Interviewer: The target is a tail assembly chaperone from Enterobacterales: MNAKFSPSLNVIYPENMIEDGSYGDSLPSDLTELTEEEMNSYWKVSPPDNKRLGSENGRPAWVDIPPRTAEELVVMAEQERSSLRAIADAELAWRQDAVDVGIATDEETAALVDWKKYRVLLMRVDTAKPIWPTPPGEQAS

The starting minibinder is: GASSAFFRRIVDAIRRYKNDKKAEIFKPAPKRIRELLEMLFEAFKKGVPFDFEELFAGLSDDELQYLVQILNQRDPHDAAKFLYEVLKKNQ

Predicted complex (target, then binder):
């Protein structure tokens, strides 16, 4: 099995996919052949922890993954808050329906209050230093 | 084994980005990978249950490893964003 490597893209291109036209005209111009030793070290091999495939002196190497920036972490926290809020909205909606039509159990009515409180706490989370509230009824599982 | 870990990474990534329609960044991807990503993107948009293991069973080991390579470059938490970026480039 043979493959080529692009140092500019840090991507290994297996020869059989090059030859069968899988990439079309999208192959980079800097492809170099991998040695057998490089194939054994980098192709179909899980990266070490906190590493990704990169290049050193035009050859494949495991390089550090850059830490996320503070801005990236805020974006991730905003996305998590949005996802958790959507769950809370769904849990509220059907319980509110049960209350509105007069068939809610005591447990459903109490849970409605708990989900409303949870949703308020979610909207107060500081996305620069998130401390997430526990959802109602969540157990470790 | 390795296939199961790969499918888990894809599933986790798709769940993370299921509501992110704004990822317009892209990389070129081979045809079969583009087709797979388009199917995943449409299933994500529609919220339809999807058998990711069955879908990925149609890829060769080299195609799967190419996709794993790309996902590992972007960190597992960002894989769905990367998938959307690839799909948008080819529309």
């Amino acid at each position: 099995m043979n493959a080529k490597f692009s140092p500019s893209l840090n991507v290994i291109y297996p020869e059989n996919m090059i030859e069968d036209g899988s990439y079309g005209d999208s192959l980079p111009s800097d492809l170099t052949e991998l040695t057998e030793e490089e194939m054994n070290s980098y192709w179909k091999v899980s990266p070490p922890d906190n590493k990704r495939l990169g290049s050193e002196n035009g050859r494949p190497a495991w390089v550090d993954i850059p830490p996320r920036t503070a801005e990236e972490l805020v974006v991730m926290a905003e996305q998590e808050r949005s996802s958790l809020r959507a769950i809370a909205d769904a849990e509220l909606a059907w319980r509110q329906d049960a209350v509105d039509v007069g068939i809610a159990t005591d447990e459903e009515t109490a849970a409605l209050v708990d989900w409303k409180k949870y949703r308020v706490l979610l909207m107060r989370v500081d996305t620069a230093k998130p401390i997430w509230p526990t959802p109602p009824g969540e157990q470790a599982s | 084994g390795a296939s199961s870990a790969f499918f888990r990474r894809i599933v986790d990534a798709i769940r993370r980005y299921k509501n992110d329609k704004k990822a317009e960044i892209f990389k070129p991807a081979p045809k079969r990978i583009r087709e797979l990503l388009e199917m995943l993107f449409e299933a994500f948009k529609k919220g339809v249950p999807f058998d990711f293991e069955e879908l990925f069973a149609g890829l060769s080991d080299d195609e799967l490893q190419y996709l794993v390579q790309i996902l590992n470059q972007r960190d597992p938490h960002d894989a769905a964003k990367f998938l959307y970026e690839v799909l948008k480039k080819n529309q």

Designer: Every structure and outcome here is a computed prediction, not a laboratory measurement.

Interviewer: Is predicted binding worse or better with P30M/Q65I/Q69E?

Designer: Worse. In the parent, our running best, Pro30 rests on target Met17, Ser22 and Tyr23, Gln65 lies against target Trp43 and Lys44, and Gln69 hydrogen-bonds to the backbone of target Ile12. The variant cannot be placed reliably, and no mutation can be blamed alone.

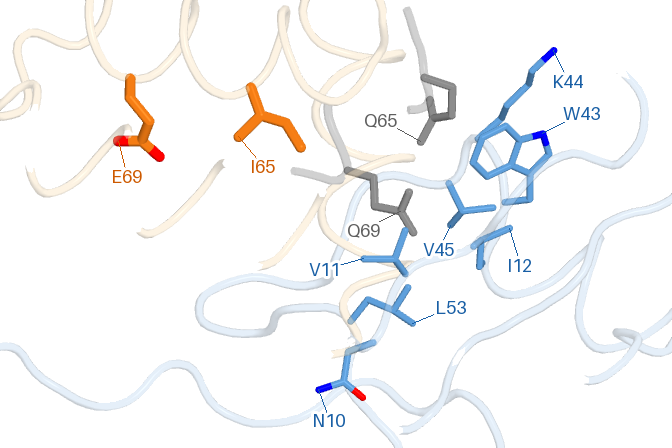
Q69E and Q65I near target Ile12 and Trp43, with old side chains gray, new ones orange and target residues blue. Only one of the repeated predictions is pictured each time, with dashes for its possible hydrogen bonds; the text goes by what most predictions agree on, which may be fewer bonds.

Interviewer: Does K21E weaken or strengthen modelled binding?

Designer: Neither; it's steady. Binder position 21 has no lasting target contact with either charge. The parent stays.

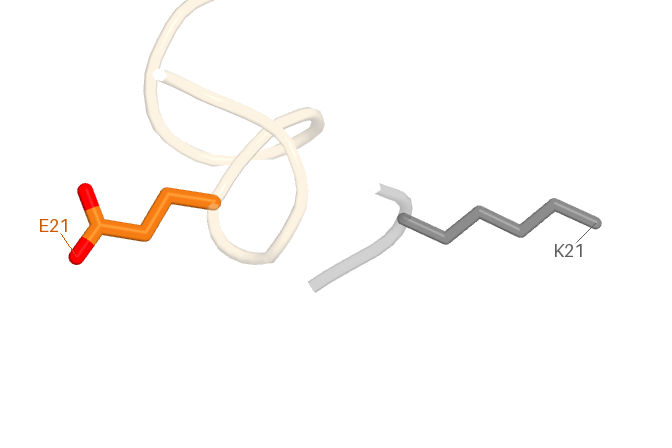
K21E, with no target residue close enough to draw.

Interviewer: What does Q69M do?

Designer: It weakens predicted binding, leaving no dependable pose. Methionine could plausibly cover target Val11 and Ile12 as glutamine does, but it lacks the amide that bonds to the Ile12 backbone, so that bond probably matters.

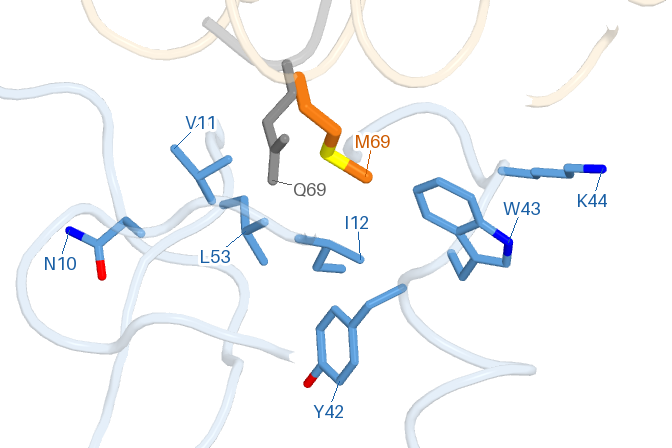
Q69M beside target Val11, Ile12 and Trp43.

Interviewer: Is expected binding worse or better with P28N/D62Y/H77E?

Designer: Worse, with the placement uncertain. Binder Pro28 and His77 only graze the target, whereas Asp62 hydrogen-bonds to target Asn16, leans on Trp43 and forms a salt bridge with Lys44. Losing that charge is my suspect, though it isn't isolated here.

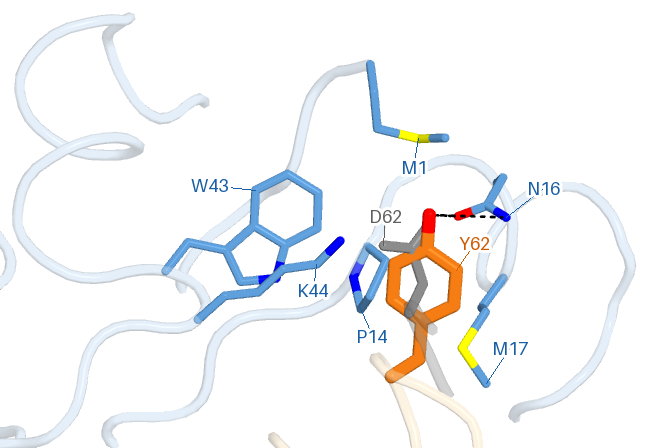
D62Y beside target Asn16, Trp43 and Lys44.

Interviewer: Does R15K weaken or strengthen predicted binding?

Designer: Neither, although the variant's pose is uncertain. Binder Arg15 has no stable target partner, and lysine preserves its charge. The parent stays.

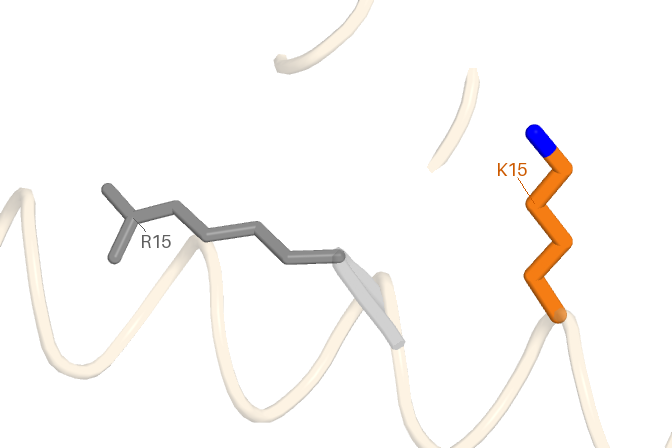
R15K laid onto the parent's pose, with no target residue nearby.

Interviewer: What does D62N do?

Designer: It weakens modelled binding, and no clear pose emerges. Asparagine keeps aspartate's size and can still hydrogen-bond, but it is neutral. That points to the salt bridge with target Lys44 as the important feature.

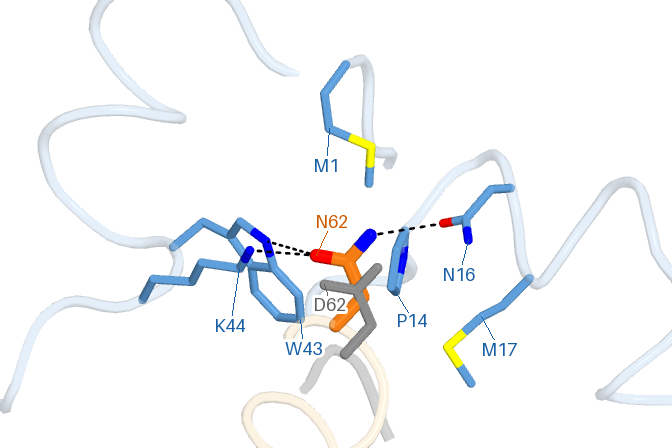
D62N near target Asn16 and Lys44.

Interviewer: Is computed binding worse or better with P30G?

Designer: Worse, with no trustworthy placement. Glycine removes the ring that sits against target Met17, Ser22 and Tyr23, and it makes a loop more flexible. Either effect could be responsible.

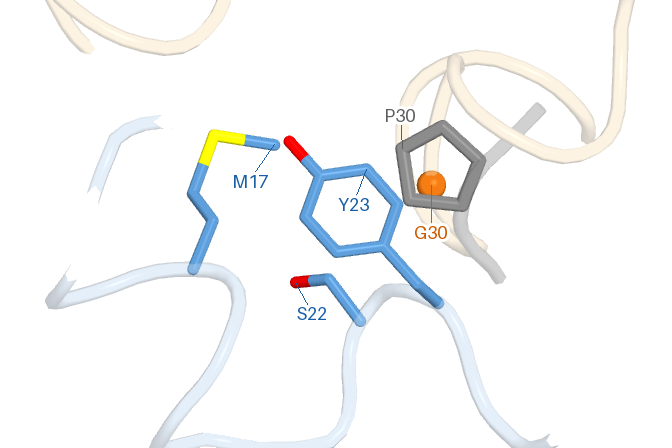
P30G beside target Met17, Ser22 and Tyr23.

Interviewer: Does D20N/Y66L weaken or strengthen predicted binding?

Designer: It weakens it, leaving the pose unresolved. Binder Asp20 has no consistent contact, while Tyr66 nestles against target Val11, Tyr13 and Tyr23. Leucine may fill that aromatic patch poorly, but the two mutations aren't separated.

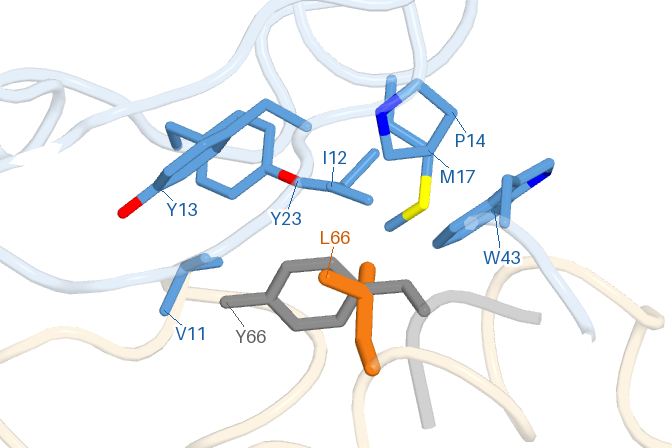
Y66L among target Val11, Tyr13 and Tyr23.

Interviewer: What does R16M/D61N/E63M do?

Designer: It weakens expected binding. In the parent, Glu63 touches target Met17, Asp61 brushes target Lys44, and Arg16 has no regular partner. Without a reliable new pose, the contacts don't identify a cause.

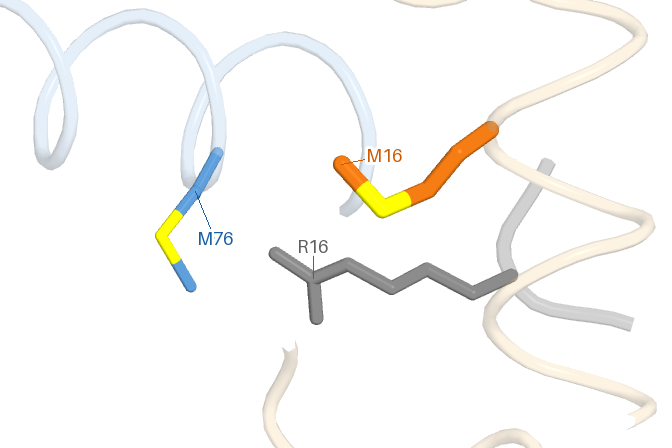
R16M laid onto the parent's pose, near target Met76.

Interviewer: Is predicted binding worse or better with P28H/D61S/Q73R?

Designer: Far better, and this becomes the parent. Where binder Pro28 only skims target Ser26, His28 lies against target Leu9 and Pro28, hydrogen-bonds to the Ser26 backbone, and uses its own backbone to bond to Tyr13. Binder Ser61 turns a glancing contact with target Lys44 into a hydrogen bond.

Binder Arg73 keeps glutamine's bond to the backbone of target Asn10 and adds one to that of Leu9, while its own backbone bonds to target Arg52. Exposed backbone carbonyls suit donors such as histidine and arginine, which may explain the gain, but the credit belongs to the trio.

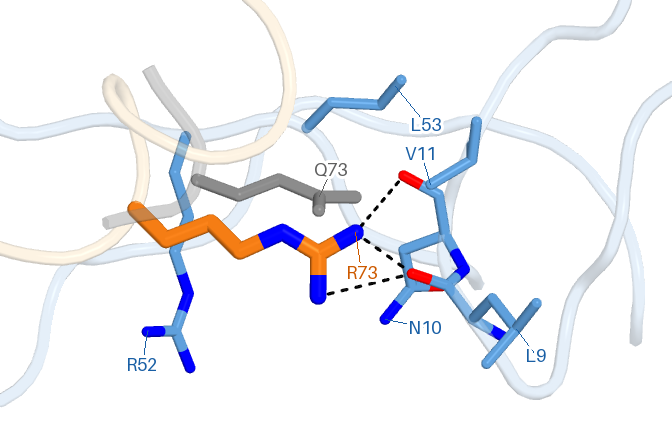
Q73R beside target Leu9, Asn10 and Arg52.

Interviewer: Does Q65M/N72Q weaken or strengthen modelled binding?

Designer: It strengthens it greatly, so both carry forward. Binder Met65 covers target Trp43 and Lys44 as glutamine does, but its nonpolar chain probably suits the ring and lysine's hydrocarbon stem better. Binder Gln72 settles on target Pro47, which the shorter asparagine hardly reaches. Elsewhere, binder Arg16 meets target Met76, and binder Arg74 bonds to the backbone of target Pro67. Each mutation's share is unknown.

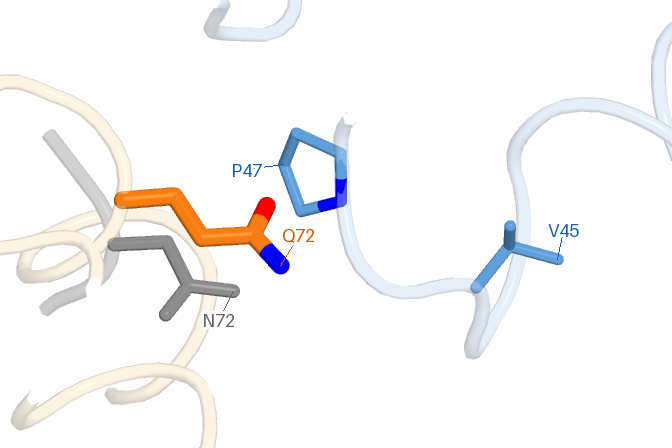
N72Q near target Val45 and Pro47.

Interviewer: What does F44D/H77M/Y84M do?

Designer: Nothing notable; predicted binding holds steady. None of these binder positions consistently touches the target before or after, and the mutations aren't kept.

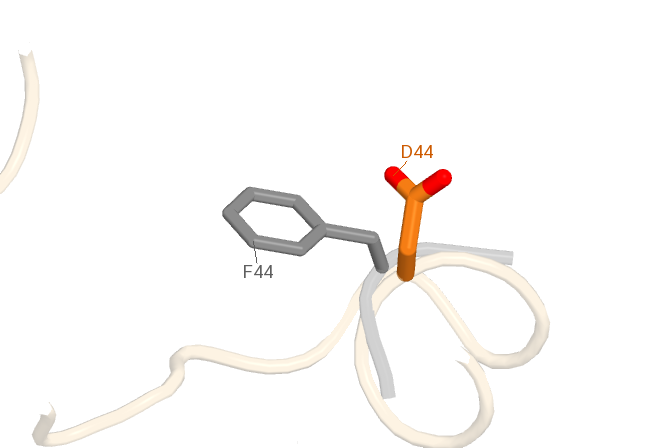
F44D, with no target residue in drawing range.

Interviewer: Is computed binding worse or better with K18L/R73Q/P76A?

Designer: Worse. Binder Gln73 still bonds to target Leu9 and Arg52, and position 18 stays out of contact. Binder Ala76, however, loses proline's packing against target Ile65, and binder Arg16 lets go of target Met76 and Gln79. The missing ring may matter, though it isn't tested alone.

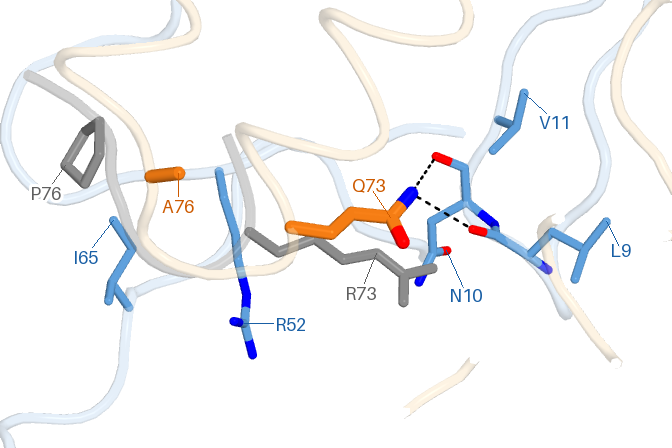
R73Q and P76A with target Leu9, Asn10, Arg52 and Ile65.

Interviewer: Does R16N/H28M/R74L weaken or strengthen predicted binding?

Designer: Neither, so the parent stays. Binder Met28 loses histidine's bond to target Ser26, but packs along Leu9, Ser26, Leu27 and Pro28 and keeps the backbone bond to Tyr13. Binder Asn16 and Leu74 give up the arginines' contacts, including Arg74's salt bridge with target Glu72. Both arginines sit near target Arg68, so relief from repulsion may offset those losses.

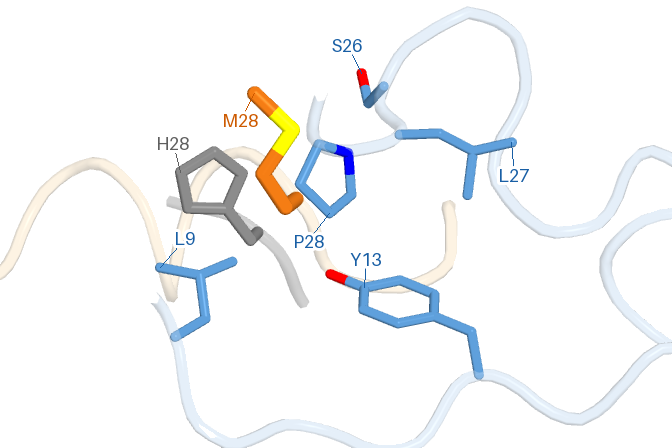
H28M among target Leu9, Tyr13, Ser26 and Pro28.

Interviewer: What does E24V/E63N/Q69T do?

Designer: It sharply weakens modelled binding, and no convincing pose remains. In the parent, Glu24 scarcely meets target Leu9, and Glu63 rests on target Met17. Threonine at binder position 69 may be too short to reach the backbone of target Ile12. That fits the Q69M result, although the other mutations could contribute.

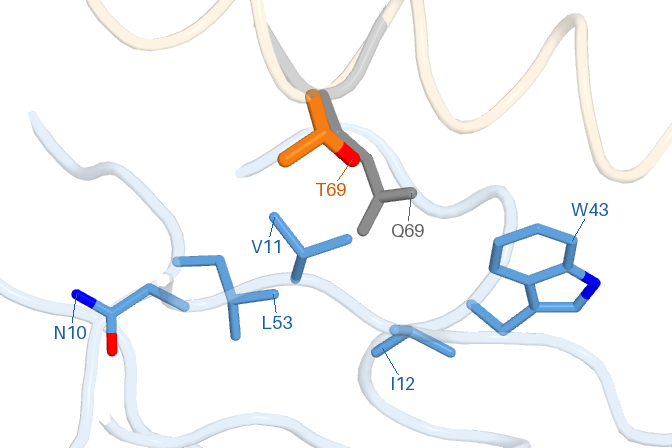
Q69T laid onto the parent's pose, near target Val11 and Ile12.

Interviewer: Is expected binding worse or better with D20P/R34K/L83A?

Designer: Neither; it's about the same, and the parent stays. Binder Lys34 preserves arginine's hydrogen bond to target Ser26, and position 20 still has no firm contact. Binder Ala83 loses leucine's packing against target Lys44 and Ser46, suggesting that contact is dispensable in this combination.

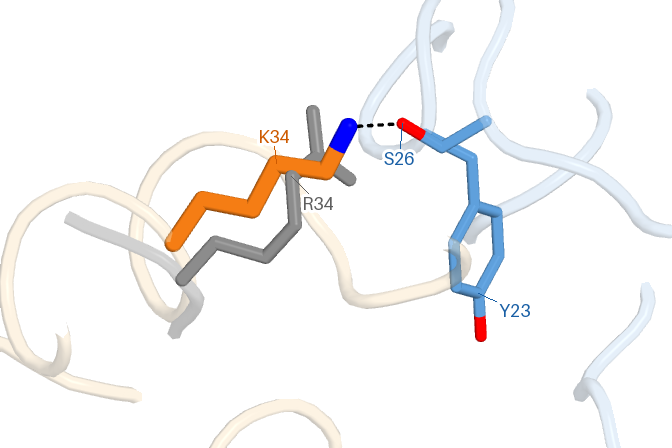
R34K beside target Tyr23 and Ser26.

Interviewer: Does A29S/Q69M/R74M weaken or strengthen predicted binding?

Designer: It weakens it, and the pose shifts. Binder Met69 lies against target Val11, Ile12 and Trp43, but the bond to the Ile12 backbone is gone. Binder Ser29 loses alanine's backbone bond to target Ser26, and binder Met74 keeps none of arginine's contacts. The causes are mixed, but packing again seems a poor substitute for glutamine's amide.

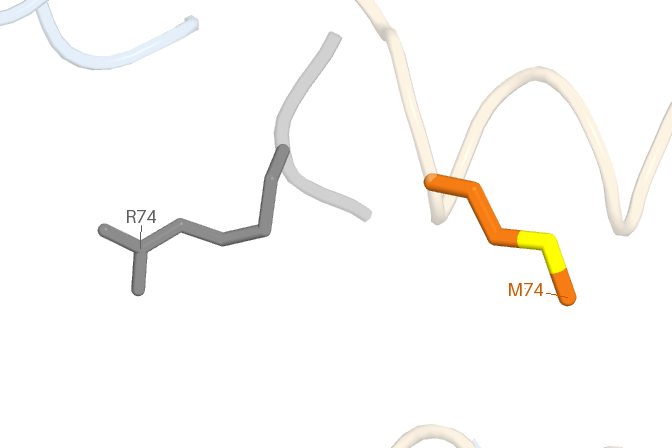
R74M, with the parent laid onto the new pose and no target residue nearby.

Interviewer: What does N19P do?

Designer: It strengthens predicted binding and is kept. Neither residue at binder position 19 holds a target contact. Binder Glu24 gains packing against target Leu9, while binder Ile25 loses its packing on target Val11, and hydrogen bonds to target Ser26 and Tyr13 from binder Arg34 and Tyr66 disappear. These contacts don't explain the gain; proline may stiffen the start of the binder's second helix.

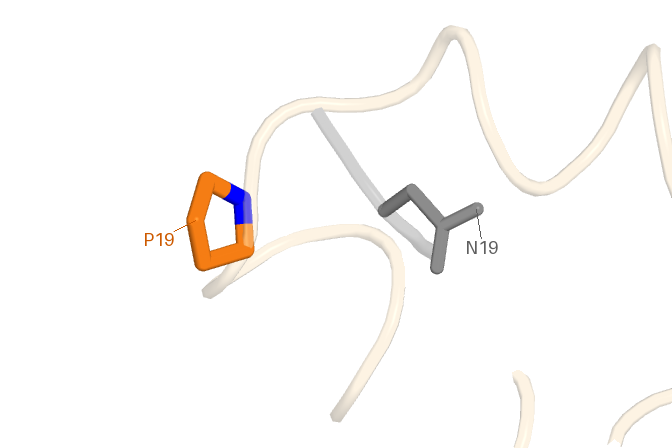
N19P, with the parent laid onto the new pose and no target residue nearby.

Interviewer: Which design is best overall?

Designer: The one carrying N19P/P28H/D61S/Q65M/N72Q/Q73R, which has a confidently modelled interface and far better predicted binding than the start: GASSAFFRRIVDAIRRYKPDKKAEIFKHAPKRIRELLEMLFEAFKKGVPFDFEELFAGLSSDELMYLVQILQRRDPHDAAKFLYEVLKKNQ

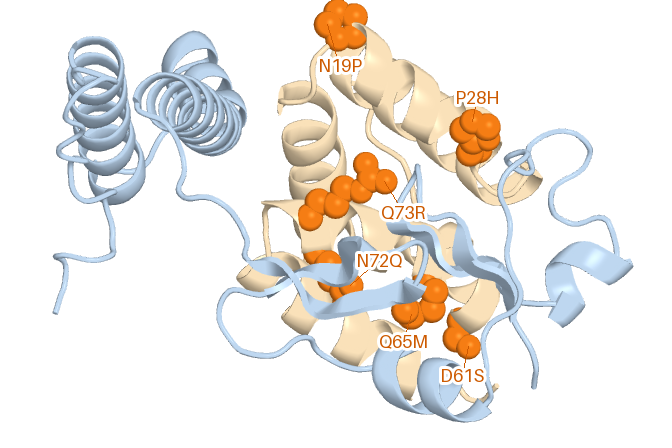
The final complex, with the target pale blue, the binder pale orange and side chains that differ from the start as orange spheres.

Interviewer: What does this target want from a binder?

Designer: Single mutations give the clearest evidence. The predictions favor a negative charge at binder position 62 for target Lys44, glutamine at 69 for the backbone of target Ile12, and proline at 30 against target Met17 and Tyr23.

From grouped mutations, they favor histidine or methionine at binder position 28 against target Leu9 and Pro28, serine at 61 for target Lys44, methionine at 65 over target Trp43, glutamine at 72 reaching target Pro47, and arginine at 73 for the backbone of target Leu9. Binder Tyr66 and Pro76 look worth preserving, and proline is favored at 19, outside the contacts.

They disfavor neutralizing binder Asp62, replacing Pro30 with glycine, or trading Gln69's hydrogen bond for nonpolar packing.